The target was a lipocalin-like domain-containing protein from Flavobacteriaceae.

Target sequence: MKKLLYVLVIISLWTASNCSKIPENNDPIIGIWSKEEQNEKNSKLRQEWIFNDAYLGRHHQYQDNQKIVQTDFKWSQEEGVYTLTYPGTEMLNDKVRMQTAIDIEMLEDLQGNLFALRDSLWLCCD

Starting nanobody, numbered sequentially: EVQLQASGGGFVQPGGSLRLSCAASGSTSNIQVLGWFRQAPGKEREFVSAITLGFSSRSYYADSVKGRFTISRDNSKNTVYLQMNSLRAEDTATYYCAPVRKALFPNDYDYWGQGTQVTVSS

In silico complex, binder last:
């Protein structure tokens, strides 16, 4: 009885480990993207979109280097168009395309306006 | 629409220096990245350098020009500069400035303007 239980537990752990392998999300949009603007009053505005591998993300807004907005978003991709939705907020959905030119990675809205630029890979420490 | 005017080319000996200017007129709010490109006779147009126009400026360089060329900007004049030092014969080309987004679309290449000629000759 006891030895059979150990074998069943070991098999369950082994099969659960094998069966729980999840397809890796390697979408090139994963990472940090930012947009910088300076308004007429010389106030510096920065937005960030942090895309993760679970089709979720975090959006930050900074004014003069102080975080003033933090919200979550969900993202999906279909035929090269990324849709960002902001559940629990009044923010409108965003639709963007990824464009790359000569080591510069950009997101553009569907009208071709710049949405954001990919940030440096060293953004681990604010 | 923004208008971009490249200037500052010339004739220089190897090892010499030149400074190119790209002056922007019109609305600049739609341009976040400006680039320098060059084309030698019989060759395809190639990337040289780019700079972001946000307040946290970032610069990009082709490997062939790293350490010799420096891109910069003057926001008060809506002007981007390319300082070219230690020039070599292989740098001889017509130099163009353009929004980097425009460079992604081949049909837009037909309207890059005249550029500015840089000739490096001993």
């Amino acid at each position: 009885m006891k030895k059979l239980l150990y074998v069943l537990v070991i098999i369950s752990l082994w099969t659960a480990s094998n069966c729980s392998k999840i397809p890796e999300n390697n979408d090139p949009i994963i990472g940090i993207w930012s947009k910088e603007e300076q308004n007429e009053k010389n106030s510096k505005l920065r937005q960030e979109w942090i895309f993760n591998d679970a089709y979720l993300g975090r959006h930050h807004q900074y004014q003069d280097n102080q975080k003033i907005v933090q919200t979550d978003f969900k993202w999906s991709q279909e035929e090269g168009v990324y849709t960002l939705t902001y559940p629990g907020t009044e923010m409108l959905n965003d639709k963007v395309r990824m464009q790359t030119a000569i080591d510069i990675e950009m997101l553009e809205d569907l009208q071709g306006n710049l949405f954001a630029l990919r940030d440096s890979l060293w953004l681990c420490c604010d | 629409e923004v208008q971009l005017q490249a200037s500052g080319g010339g004739f220089v000996q190897p090892g010499g220096s030149l400074r190119l200017s790209c002056a922007a007129s019109g609305s600049t709010s739609n341009i976040q990245v400006l680039g320098w490109f060059r084309q030698a006779p019989g060759k395809e147009r190639e990337f040289v350098s780019a700079i972001t126009l946000g307040f946290s400026s970032r610069s990009y360089y082709a490997d062939s020009v790293k350490g010799r060329f420096t891109i910069s900007r003057d926001n008060s004049k809506n002007t981007v500069y390319l300082q070219m030092n230690s020039l070599r014969a292989e740098d001889t080309a017509t130099y163009y400035c353009a929004p980097v987004r425009k460079a992604l679309f081949p049909n837009d290449y037909d309207y890059w303007g005249q550029g500015t000629q840089v000739t490096v000759s001993s």

All structures and binding outcomes here were computational predictions, and none was measured.

## Variant 1: A50L/T52V/F55K

In the binder's CDR2, A50 grazed target I104 and T52 packed on L117, while F55 lay against target E36, K44 and L45 and hydrogen-bonded to E36 through its backbone. Predicted affinity for A50L/T52V/F55K fell sharply. No reliable pose emerged, and the loss could not be assigned to one replacement.

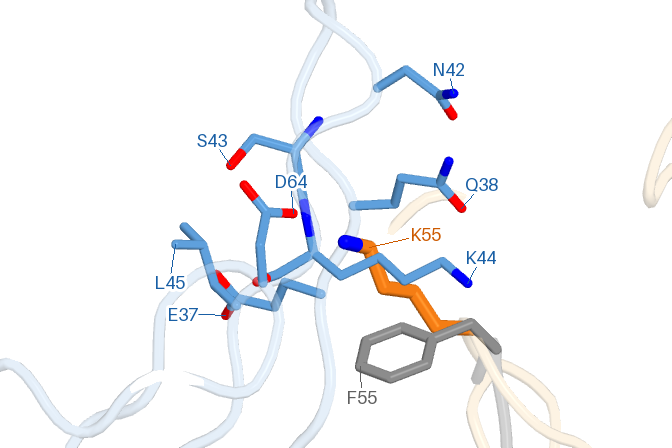
F55K is laid onto the earlier pose near target Q38, K44 and L45, with the old side chain gray, the new one orange and target residues blue. Dashes in these pictures mark polar contacts in a single prediction; a bond that most other predictions lack is treated as absent in the text.

## Variant 2: K102S

Binder K102, in CDR3, had no stable contact. Modelling suggested that K102S may well bind more tightly, and it became the parent sequence. Serine packed on target Q99 and hydrogen-bonded to E108 through backbone and side chain. Binder Q32 gained a hydrogen bond to the target L114 backbone, while binder R101 lost its bond to G112. Removing the long lysine probably let the loop settle.

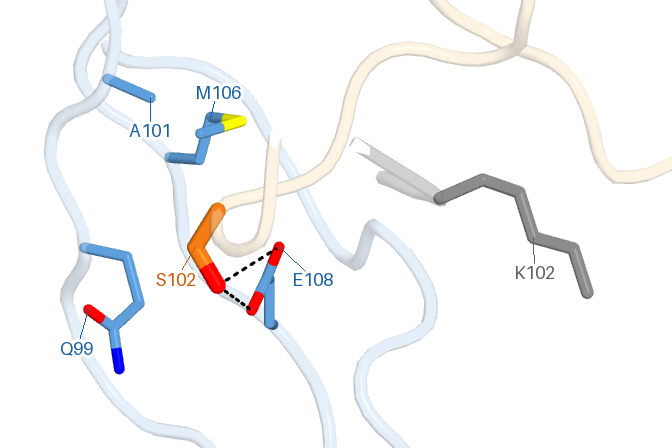
K102S is shown near target Q99 and E108, with the old binder laid onto the new pose.

## Variant 3: S102W

This replacement removed the binder serine that touched target Q99 and E108. S102W left predicted binding essentially as it was, and serine stayed. Tryptophan found no lasting contact, but the pose shifted: binder V100 packed on target A101 and I104, and binder R101 formed a salt bridge with E108. These may have offset the lost hydrogen bonds.

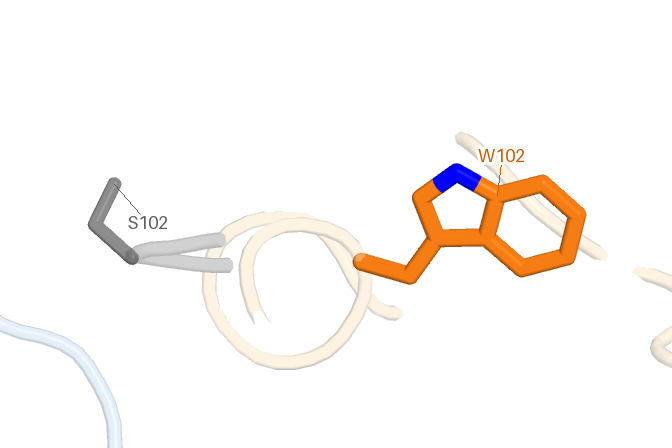
S102W is shown with the old binder laid onto the new pose and no target residue close enough to draw.

## Variant 4: V100M

Binder V100, in CDR3, lightly touched target I102 and I104. With V100M swapped in, the model gave a weaker binder. Methionine packed on target A101 instead, and binder R101 regained its bond to G112 as Q32 lost its own to L114. A compact side chain may suit this hydrophobic patch better.

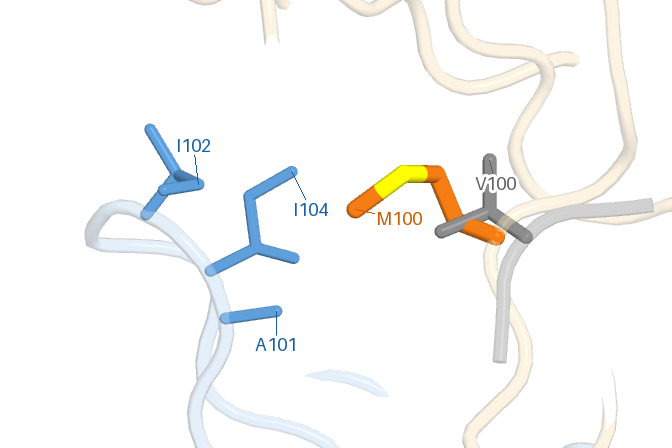
V100M is shown beside target A101, I102 and I104.

## Variant 5: T52P/R101S/L104T

Binder T52 packed on target L117. In CDR3, R101 skimmed target A101, M106, E108, G112 and N113, and L104 rested on target A101 and I102. Once T52P/R101S/L104T was introduced, the binder was expected to hold far more loosely. It had no dependable pose. Proline might have distorted CDR2, but this variant could not establish that.

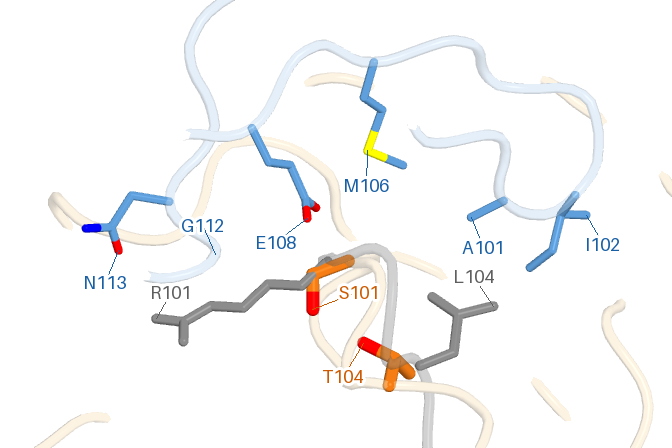
R101S/L104T is shown near target A101, I102, M106 and E108.

## Variant 6: L104M

Here the binder leucine on target A101 and I102 was changed alone. L104M was predicted to preserve affinity and was not carried forward. Methionine made no steady contact, and binder Q32 lost its bond to target L114, so neither that bond nor the leucine packing appeared essential.

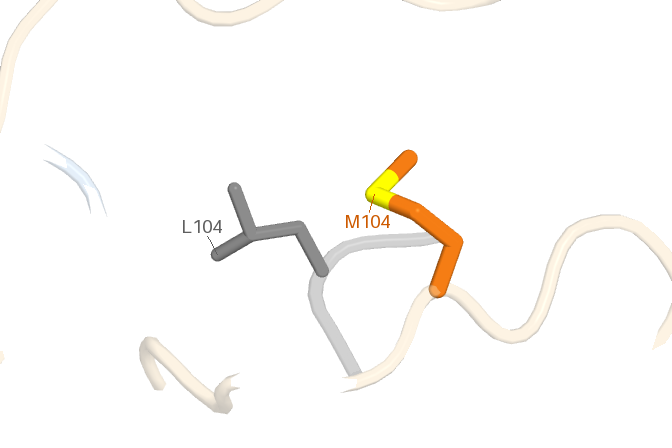
L104M is shown with the old binder laid onto the new pose and no target residue within drawing range.

## Variant 7: S56Y/L104I

Binder S56, in CDR2, hydrogen-bonded to target E36 through backbone and side chain, while L104 lay on target A101 and I102. Computed affinity for S56Y/L104I went down. Tyrosine packed on target L121 and C124 instead, isoleucine had no stable contact, and the binder's Q32 bond disappeared. Since L104M had shed its contacts harmlessly, losing the E36 bonds was the likelier cause.

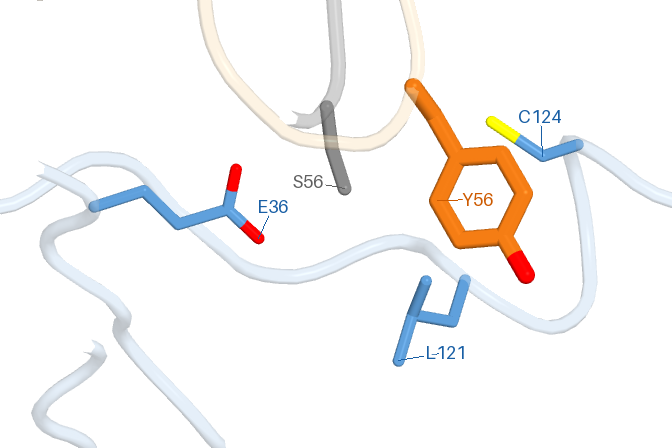
S56Y is shown with target E36, L121 and C124.

## Variant 8: R101S

Binder R101 only brushed the target around M106, E108 and N113. Taken alone, R101S was predicted to bind about as tightly as the parent sequence, which was retained. Serine kept most of the glancing contacts. Arginine therefore seemed dispensable, pointing to T52P, L104T or the combination in variant 5.

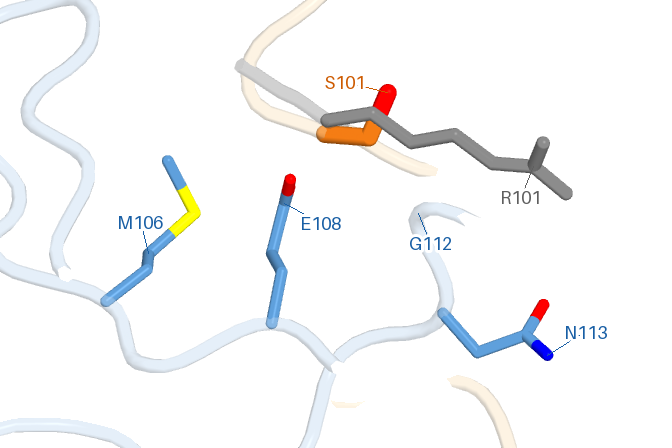
R101S is shown near target M106, E108, G112 and N113.

## Variant 9: G54F/R58E/R101Q

In the binder, G54 grazed target E36, R58 hydrogen-bonded to the target R118 backbone, and R101 made only light contacts. G54F/R58E/R101Q reduced predicted binding. Phenylalanine packed on target S34, K35, E36 and L117, but glutamate merely brushed S120 and glutamine remained peripheral. The pose shifted, costing binder S56 its backbone bond to E36 and Q32 its bond to L114. Added bulk may have displaced CDR2, though no replacement was isolated.

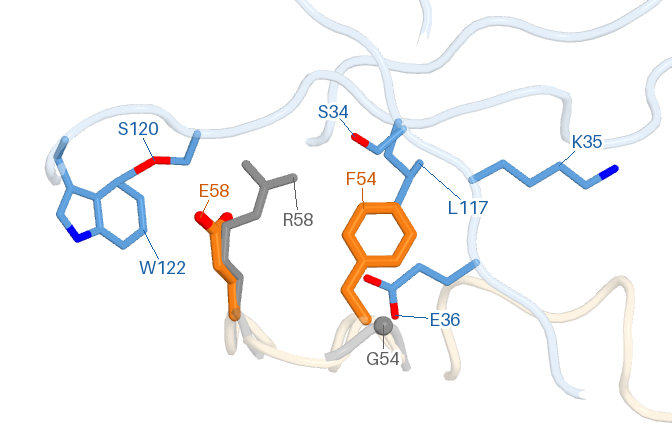
G54F/R58E is shown near target K35, E36, L117 and S120, with the old binder laid onto the new pose.

## Variant 10: S56D/S102D

Binder S56 and S102 each hydrogen-bonded to a target glutamate, E36 and E108 respectively. With both aspartates in place, the prediction was a much weaker binder. No credible pose remained, plausibly because negative charges now faced acidic side chains.

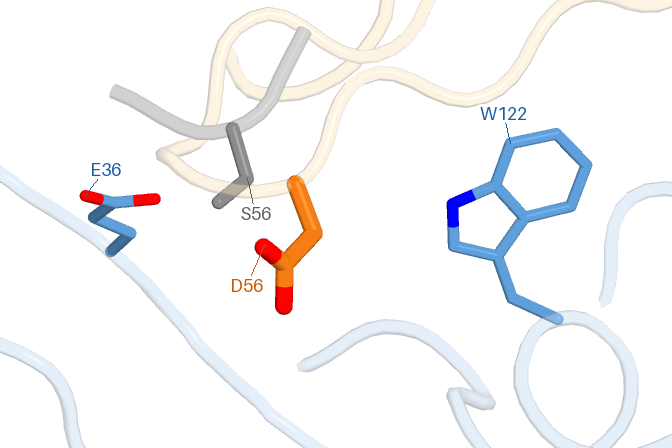
S56D is shown with target E36 and W122.

## Variant 11: L53P/R101N

Binder L53, in CDR2, had no consistent contact, and R101 sat loosely near target M106 and E108. Carrying L53P/R101N, the binder was modelled as binding more tightly, and this became the parent sequence. Proline packed on target L114, while asparagine stayed marginal. Binder Q32 gained a hydrogen bond to target N113 but stopped packing on K35 and L114, and binder V33 left L117. Proline may have stiffened CDR2 while adding hydrophobic contact, but it was not tested alone.

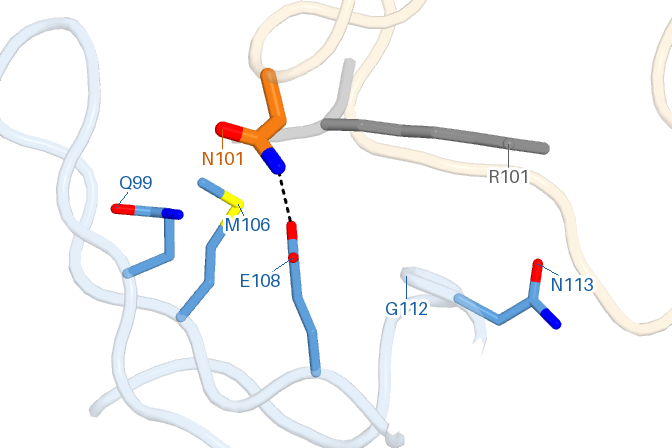
R101N is shown near target M106, E108 and N113.

## Variant 12: F55H/S56K

Binder F55 packed on target E36, K44 and L45, and both it and S56 hydrogen-bonded to E36. F55H/S56K was predicted to lower affinity. Histidine bonded to E36 and packed on K44, and binder I31 reached target E37, but lysine only grazed L121. Both backbone bonds to E36 were gone, suggesting that loop geometry mattered more than opposite charge.

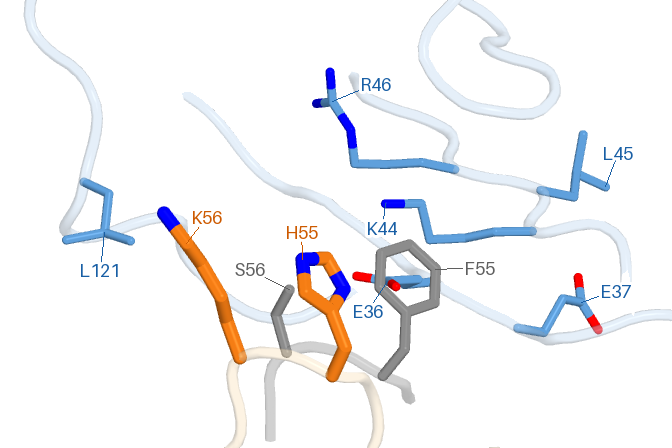
F55H/S56K is shown with target E36, K44, L45 and L121.

## Variant 13: V33I/T52I

Binder V33, in CDR1, packed on target L114, and T52 on L117. Predicted affinity for V33I/T52I dropped steeply. Both contacts persisted and I33 also reached target M106, but the pose shifted. Crowding or loss of the threonine hydroxyl could have been responsible, although the contacts did not explain it.

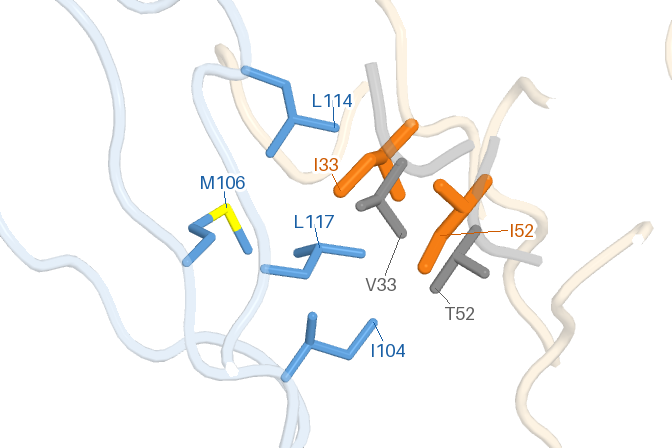
V33I/T52I is shown against target M106, L114 and L117.

## Variant 14: F55Y/F105P/D108N

Binder F55 sat against target E36, K44 and L45, whereas F105 and D108 in CDR3 had no steady contacts. Modelling indicated that F55Y/F105P/D108N may well bind more tightly, making it the parent sequence. Tyrosine kept the backbone bond to E36 and packed on E36 and K44, while P105 and N108 remained without stable partners. The contacts did not account for the gain, which might reflect loop shape or less negative charge near an acidic target.

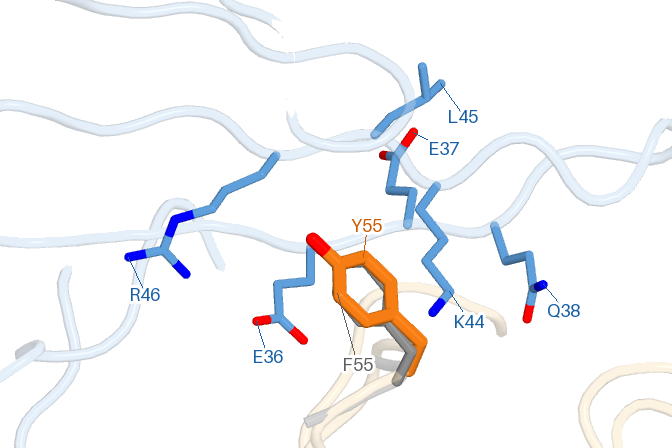
F55Y is shown among target E36, Q38, K44 and L45.

## Variant 15: T52V

Binder T52 still packed on target L117. T52V greatly reduced predicted binding and was dropped. Valine kept that contact, while binder V33 lost target L114 and binder S102 gained packing on Q99. Because valine is nearly threonine's shape, the missing hydroxyl was the likely cause, perhaps through support of CDR2. This also fitted variants 1, 5 and 13.

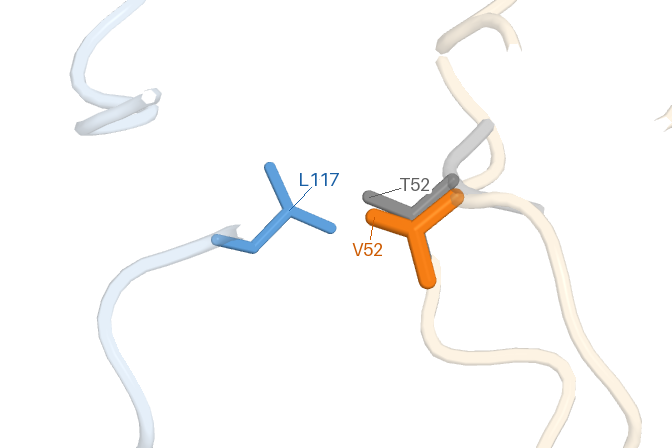
T52V is shown beside target L117.

## The resulting design

The best design was variant 14, carrying L53P/F55Y/R101N/K102S/F105P/D108N. Its modelled interface was confident, and its predicted binding far exceeded the start's.

Final sequence: EVQLQASGGGFVQPGGSLRLSCAASGSTSNIQVLGWFRQAPGKEREFVSAITPGYSSRSYYADSVKGRFTISRDNSKNTVYLQMNSLRAEDTATYYCAPVNSALPPNNYDYWGQGTQVTVSS

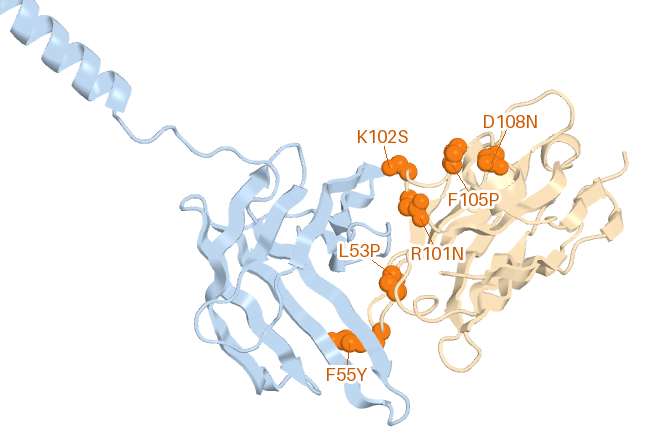
The final complex is shown with the target pale blue, the binder pale orange and side chains differing from the start as orange spheres.

## What the target wants

The predictions favored a CDR2 anchored on target E36, with an aromatic residue at binder position 55 and a small hydrogen-bonding serine at 56. They favored threonine at binder 52, against target L117, since every variant replacing it fared far worse.

The target's hydrophobic surface was covered by binder V33 and P53 on L114, V100 and framework F47 on I102, and framework Y60 on I104. At the polar edge, binder Q32 bonded to target N113 and binder S102 to Q99. Serine was preferred to lysine at binder 102, though tryptophan did about as well. Binder 101 tolerated small polar residues, and 104 accepted methionine.

The models argued against methionine at binder 100 and, with less certainty because the replacements were combined, against bulk at 54 or 56 and acids facing target E36 and E108. Extra packing did not help when it came with a loosened grip on E36.